# Shaping a nanobody against an Echinicola DUF4783 protein

The target is a DUF4783 domain-containing protein from Echinicola.

Target sequence: MILMGSSVWAQHDDSKEIAISIKAGSSKDLAAFFDRNVELSINGNEGDYSKNQAELVMRDFFKKFAPSDFEIVHRGTSGNQIEYFIGTYDSAGTKFRILIKCKKDSGGCSIYALDITKE

Starting nanobody, numbered sequentially along the chain: EVQLVESGGGLVQPGGSLRLSCAASGFTLIIILMAWYRQAPGKGRELVAGIFDTGDTFYADSVKGRFTISRDNAKNTLYLQMNSLRPEDTAVYYCAADPDDGRTRKIFGHWGQGTLVTVSS

In silico complex, binder last:
Amino acid sequence: MILMGSSVWAQHDDSKEIAISIKAGSSKDLAAFFDRNVELSINGNEGDYSKNQAELVMRDFFKKFAPSDFEIVHRGTSGNQIEYFIGTYDSAGTKFRILIKCKKDSGGCSIYALDITKE
Amino acid sequence: EVQLVESGGGLVQPGGSLRLSCAASGFTLIIILMAWYRQAPGKGRELVAGIFDTGDTFYADSVKGRFTISRDNAKNTLYLQMNSLRPEDTAVYYCAADPDDGRTRKIFGHWGQGTLVTVSS
């Protein structure tokens, strides 16, 4: 597939796949977007995790708070390399805000920071 | 060196208003995300409001309609207008910012020292 300069032939937008992964509660699918190391913060409990460790943390989160819904409500970019997504996550009436930061490269978005805060 | 300096905290009666400021200096790249957090005694730090360099904003449900976040990109200053203050808004308020270089590998790599807001009669 050929990207034609400013054209948008096969523009890769990872936000849809990331949202689908979270909405499905799939730590495996979500972790496919993780960088080699991920800063995870869940309700202020911060940790720096390897990709595999971050997958396990997200698996446990999804088990405890199975998703009823997830929606990206804000997004932004800085320069050509950093992308953010902010989403609302619902687990049977318990609501969380999820902030996702990724580095963009030729292969797409690599998540390096993820914050989950109960609203 | 990156610095965030909060000001504008103080004692105010319930129903009153305060405006917090956070002056940012030392950033060589665009500050892509700035936010206000607060921490009440004995509690964890919680998000109050955030604002992207594009002007897009988000708020905690507990402050929606009462607080307004804004930024002045020319002055590199973040603001929080707090109206209809309640005793439960009493906390130390922190400014947080993230440079856009990706090297910090944190949601927010830089934090201010905090400014105390006390809402009491």

All structures and binding effects described here come from computation, not measurement.

## Across the three CDR loops

What does D100M, in CDR3, do to binding? It leaves predicted binding about unchanged, so the starting design remains the parent. D100 rests against target S78, whereas methionine hydrogen-bonds to S78 through its backbone and reaches target Y84 and K101. Binder K106 loses its packing with target E39, and binder I107 with target L99, which may cancel the gain.

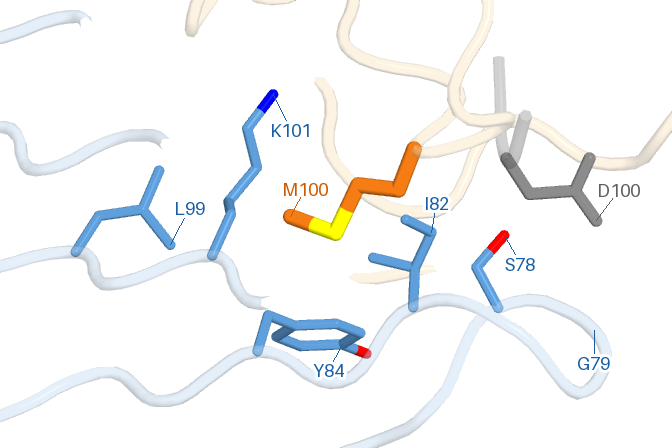
D100M near target S78, Y84 and K101, with the old side chain gray, the new one orange and target residues blue. Throughout, dashed lines are the polar contacts of just the one model drawn; some don't hold up in repeat predictions, and the text doesn't count them.

Does I30Q/F58Q hold the target more firmly than the parent does? No, less firmly in the prediction, and the pair is dropped. I30, in CDR1, has no steady target contact, while F58, in CDR2, lies against target I86 and R97. The variant has no reliable modelled pose. Losing the ring is the likelier cause, but the two substitutions cannot be separated here.

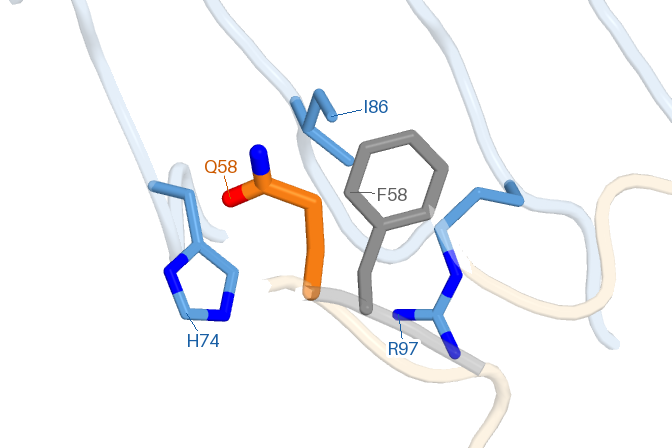
F58Q beside target H74, I86 and R97.

Does L33N, in CDR1, tend to improve or spoil binding? It is predicted to spoil it, and leucine stays. L33 only grazes target Y84 and L99, and the variant cannot be placed confidently, so the contacts explain little. Leucine may support the loop in a way that polar asparagine cannot.

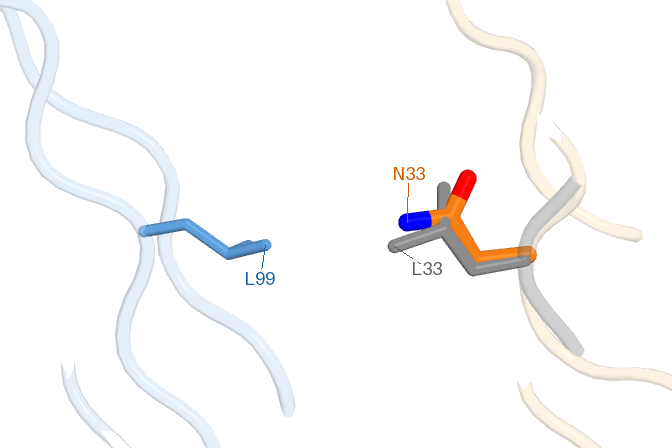
L33N laid onto the parent's pose, near target L99.

If F58L were the only difference from the parent, would binding remain the same? No, it is expected to decrease. The phenylalanine covers target I86 and R97, while the leucine variant finds no dependable pose. Both side chains are hydrophobic, which suggests that the ring's size or flatness matters too.

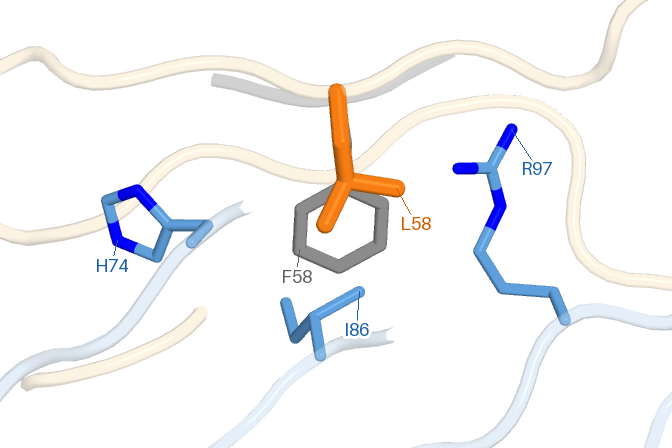
F58L with target H74, I86 and R97.

Would the T57A variant bind more weakly than the parent, or more strongly? More strongly, the prediction says, and it becomes the parent. Both residues at this CDR2 position use their backbone to hydrogen-bond with target H74. Nearby, binder F52 gains contact with target G76, and binder F58 trades target R97 for H74. Binder I107 also trades target L114 for I100. The smaller side chain may let CDR2 seat its aromatic rings better.

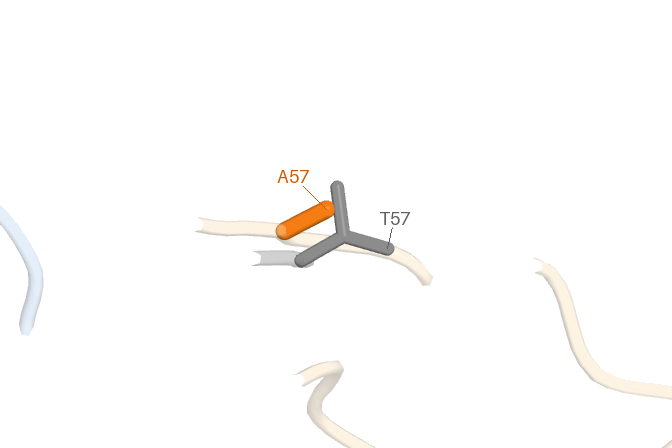
T57A, with no target residue close enough to be drawn.

## The polar patch and the hydrophobic face

What does R105Y, in CDR3, do to binding? It greatly impairs predicted binding. R105 hydrogen-bonds to the backbone of target N37 and leans on target Y112, but the tyrosine variant has no trustworthy pose. A rigid ring may fit this largely polar patch less well than a flexible arginine.

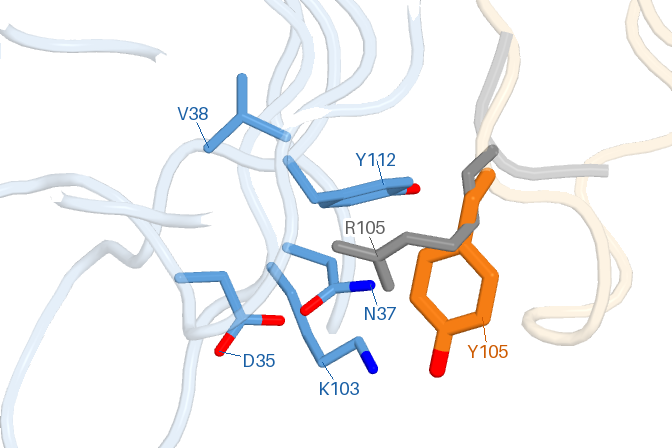
R105Y among target D35, N37, K103 and Y112.

Is the target held more firmly with F58S? No, far less firmly, as modelled. In this parent, F58 sits against target H74 and I86, and with serine no convincing arrangement emerges. A small hydroxyl side chain probably cannot replace the broad surface of the ring.

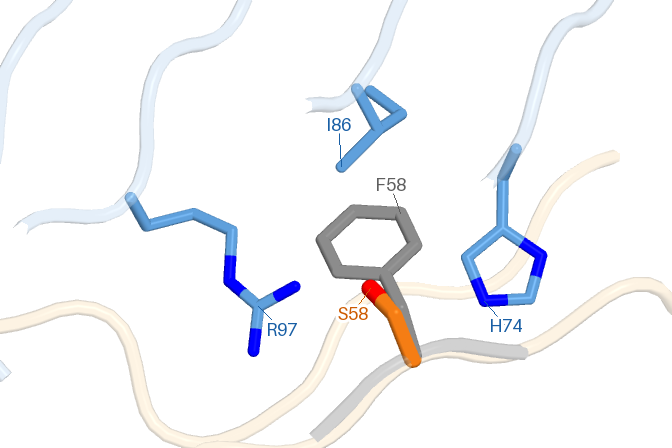
F58S laid onto the parent's pose, beside target H74, I86 and R97.

Is R105V likely to improve binding or spoil it? It is predicted to spoil it badly. No reliable pose shows what replaces arginine's contacts with target N37 and Y112. Valine's short, nonpolar side chain cannot donate a hydrogen bond, which may make it a poor neighbour for the target backbone here.

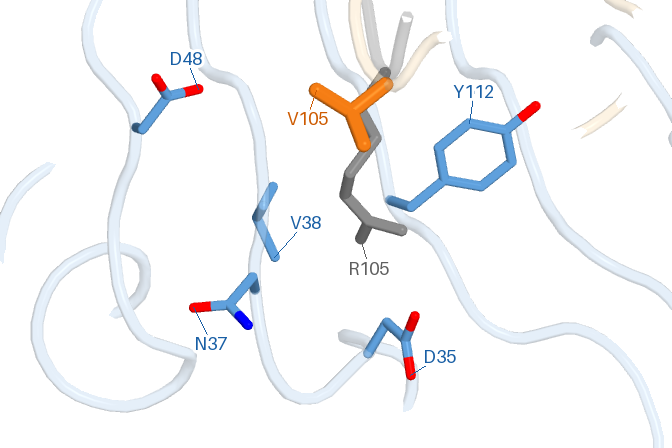
R105V near target D35, N37, D48 and Y112.

With R105L as the only change, would binding stay the same? No, computed binding falls sharply, and arginine stays. Leucine reaches farther than valine and could in principle meet target Y112, yet this complex is also uncertain. The three replacements together suggest that hydrophobic bulk is a poor substitute for a polar group near target N37.

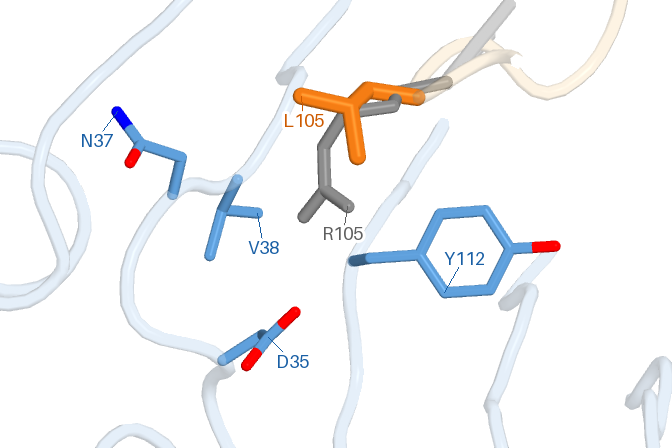
R105L near target D35, N37, V38 and Y112.

Would I32M, in CDR1, make binding weaker or stronger? Weaker, by prediction. Isoleucine touches both target S78 and Y84, while methionine keeps only S78. Binder I107 regains target L114, apparently without making up the loss. A compact, branched side chain seems to fit against the target's tyrosine better than a long, flexible one.

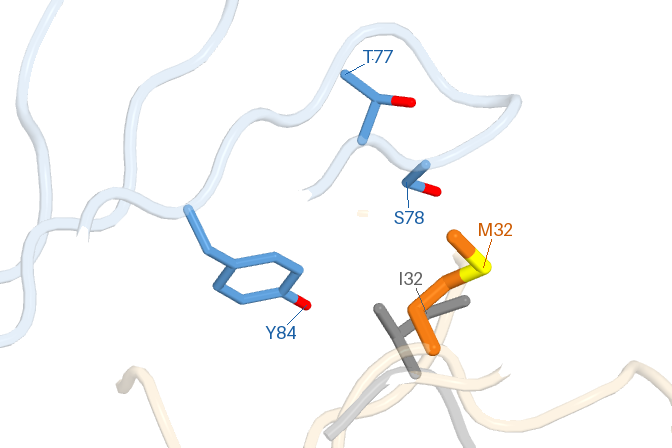
I32M beside target T77, S78 and Y84.

What does F58L do now that the parent carries T57A? It impairs predicted binding severely. The ring's contacts are now with target H74 and I86, and leucine again yields no credible pose. The penalty is larger than before, perhaps because this parent relies on the ring meeting the histidine.

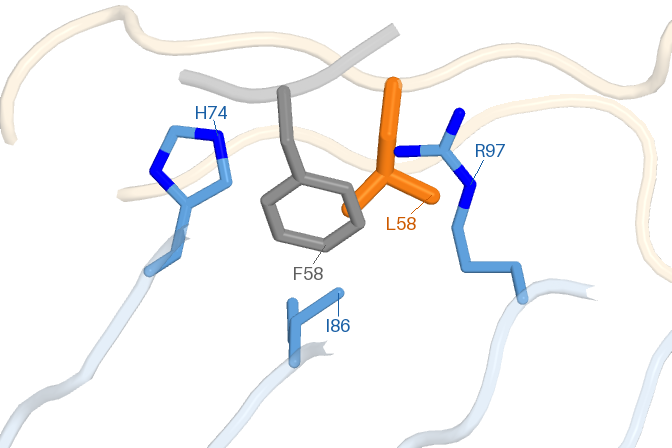
F58L with target H74, I86 and R97 nearby.

Does F52Y, in CDR2, give a firmer hold on the target? No, a far looser one is predicted, so the parent still carries only T57A. F52 nestles against target R75, G76, Y84 and I86, whereas the variant cannot be positioned with confidence. Tyrosine adds just a hydroxyl, so this spot may lack either the room or a hydrogen-bond partner for it.

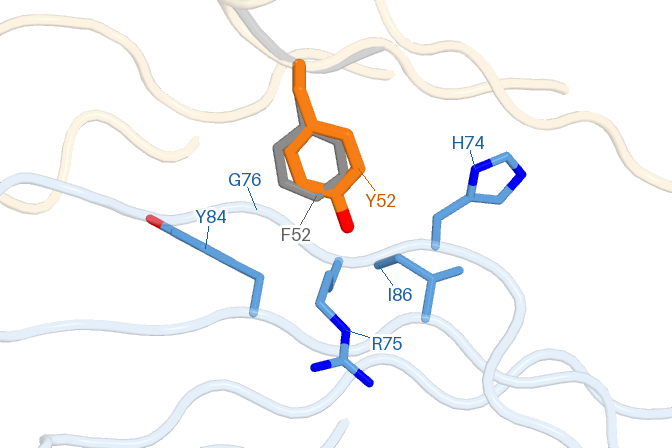
F52Y laid onto the parent's pose, among target R75, G76, Y84 and I86.

## CDR1 and CDR3 along the target's strands

Does I32V/K106R tend to improve or spoil binding? It improves predicted binding, and both substitutions pass into the parent. Valine keeps isoleucine's contacts with target S78 and Y84. In CDR3, arginine preserves lysine's packing with target E39 and salt bridge to E46, and adds packing against E46, but loses the backbone hydrogen bond to target K101. Binder I107 picks up target L114, while binder A57 loses its bond to target H74. Arginine's broad charged tip may suit the acidic pair, though neither substitution can be credited alone.

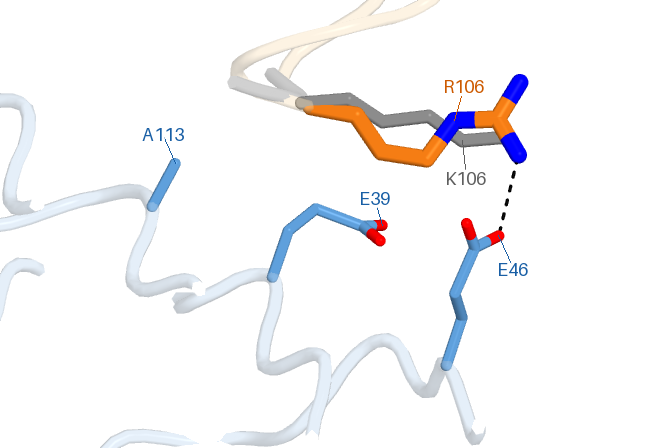
K106R with target E39, E46 and A113.

If G102P, in CDR3, were the only difference, would binding remain the same? No, it is predicted to rise greatly, and this variant becomes the parent. Glycine has no steady contact and proline merely brushes target I82, so direct contact hardly explains the gain. Binder R106 recovers the backbone bond to target K101, while binder D100 loses a salt bridge to that lysine and binder I107 leaves target L114. Proline restricts the backbone and may hold the loop in a shape ready to bind.

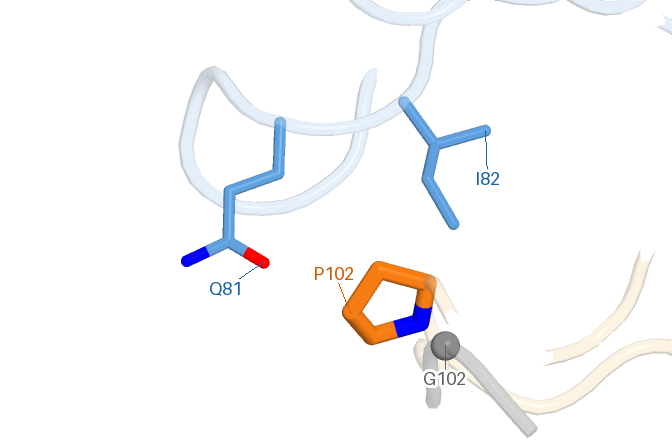
G102P near target Q81 and I82, with the earlier binder laid onto the new pose.

Would the V32E variant bind more weakly or more strongly? Much more weakly, as computed, so valine stays. Glutamate keeps touching target S78 and adds a hydrogen bond to it, but loses target Y84. Other contacts shift both ways: binder Y37 gains a hydrogen bond to target D115, for example, while binder R106 loses its bond to target K101. As with methionine, giving up the target's tyrosine seems costly, and a partly buried charge may add to the cost.

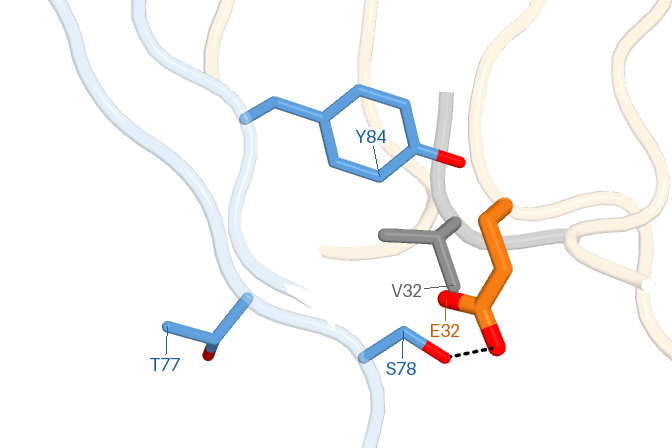
V32E beside target T77, S78 and Y84.

What effect does R105N have? Predicted binding is about the same, and the parent keeps arginine. Here R105 forms a salt bridge with target D35 and contacts target N37 and Y112, but sits near the positive charge of target K103. Asparagine only skims target E39, D48, Y112 and A113, while binder R106 gains a salt bridge to target D48. That bridge and reduced repulsion may offset the losses. Arginine is therefore dispensable in this parent, although the tolerance could reflect either asparagine's polarity or the altered loop around it.

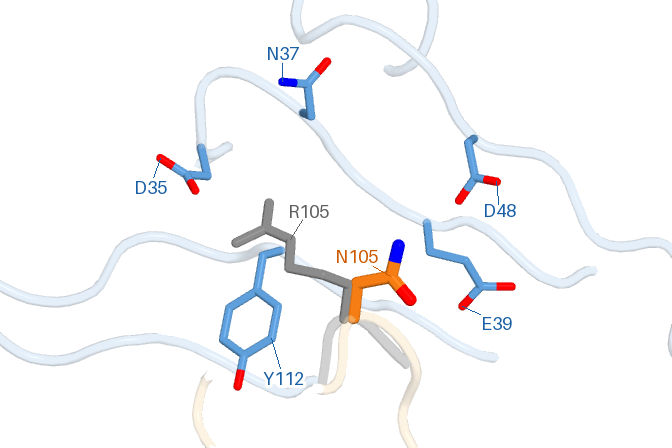
R105N among target D35, N37, E39, D48 and Y112.

## The centre of the sheet and its flanks

Does I107M, in CDR3, leave the target more firmly bound? Yes, more firmly in the prediction, and it is carried forward. Methionine retains isoleucine's contacts with target L99, I100, K101 and A113, extends to L114 and D115, and adds a backbone hydrogen bond to target E39. The framework joins in: binder Y37 hydrogen-bonds to target D115, and binder R45 pairs backbones with target N43 and rests on G44. The longer, unbranched chain may let the binder settle more closely across the strands.

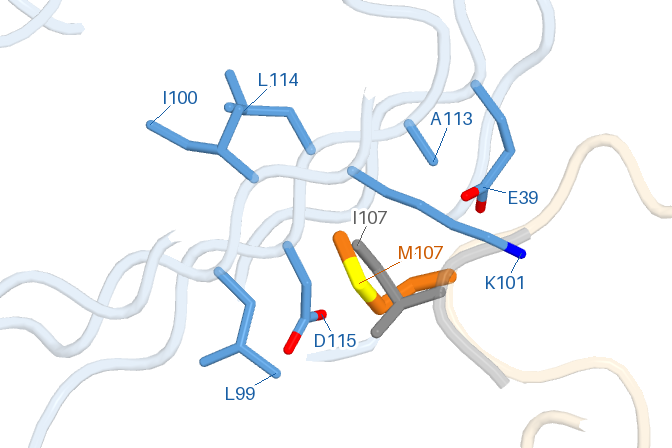
I107M with target E39, L99, I100, K101, A113, L114 and D115.

Does D56S, in CDR2, tend to help binding or harm it? The prediction suggests neither, and aspartate stays. Both residues hydrogen-bond to target H74, so the negative charge appears unnecessary. Binder F52 gains contact with that histidine, while binder D100 loses its packing with target S78 and binder R106 its salt bridge to target E46.

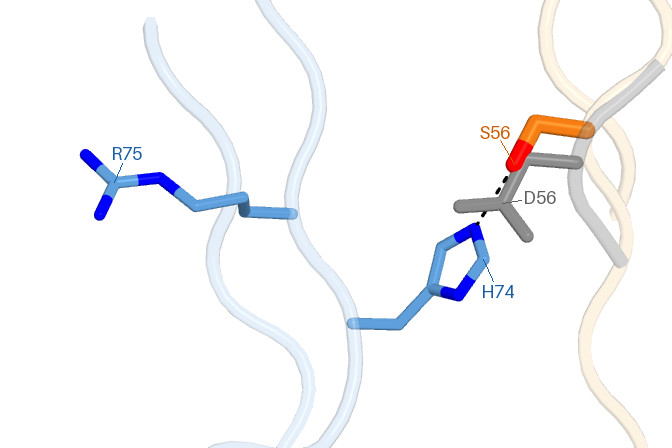
D56S beside target H74 and R75.

## The whole interface

The best design carries I32V/T57A/G102P/K106R/I107M. It is predicted to bind far better than the starting nanobody, and its interface is modelled with confidence.

Final sequence: EVQLVESGGGLVQPGGSLRLSCAASGFTLIIVLMAWYRQAPGKGRELVAGIFDTGDAFYADSVKGRFTISRDNAKNTLYLQMNSLRPEDTAVYYCAADPDDPRTRRMFGHWGQGTLVTVSS

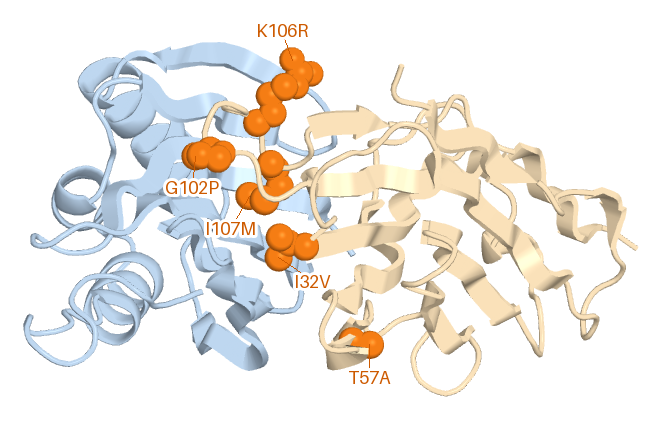
The final complex, with the target pale blue, the binder pale orange and side chains that differ from the start as orange spheres.

The predictions favor a binder that covers the target's strands with closely fitted nonpolar side chains. In CDR2, that means phenylalanine at 52, against target G76, Y84 and I86, and at 58, against target H74 and I86, with a small alanine at 57. In CDR1, they favor valine or isoleucine at 32, touching target S78 and Y84, and leucine at 33.

In CDR3, they favor proline at 102, probably for loop shape, and methionine at 107, spanning the target's L99 and A113 strands. A positive residue at 106 complements target E39 and E46. Position 105 does best with a polar side chain, either arginine or, in the proline-bearing loop, asparagine. Binder positions 56 and 100 can each give up their charge with little predicted effect.

The substitutions to avoid in the binder are tyrosine at 52, nonaromatic residues at 58, methionine or glutamate at 32, asparagine at 33, and aliphatic or aromatic side chains at 105. Even conservative changes such as F52Y and F58L can carry large predicted penalties, so shape appears to matter here as much as chemical class.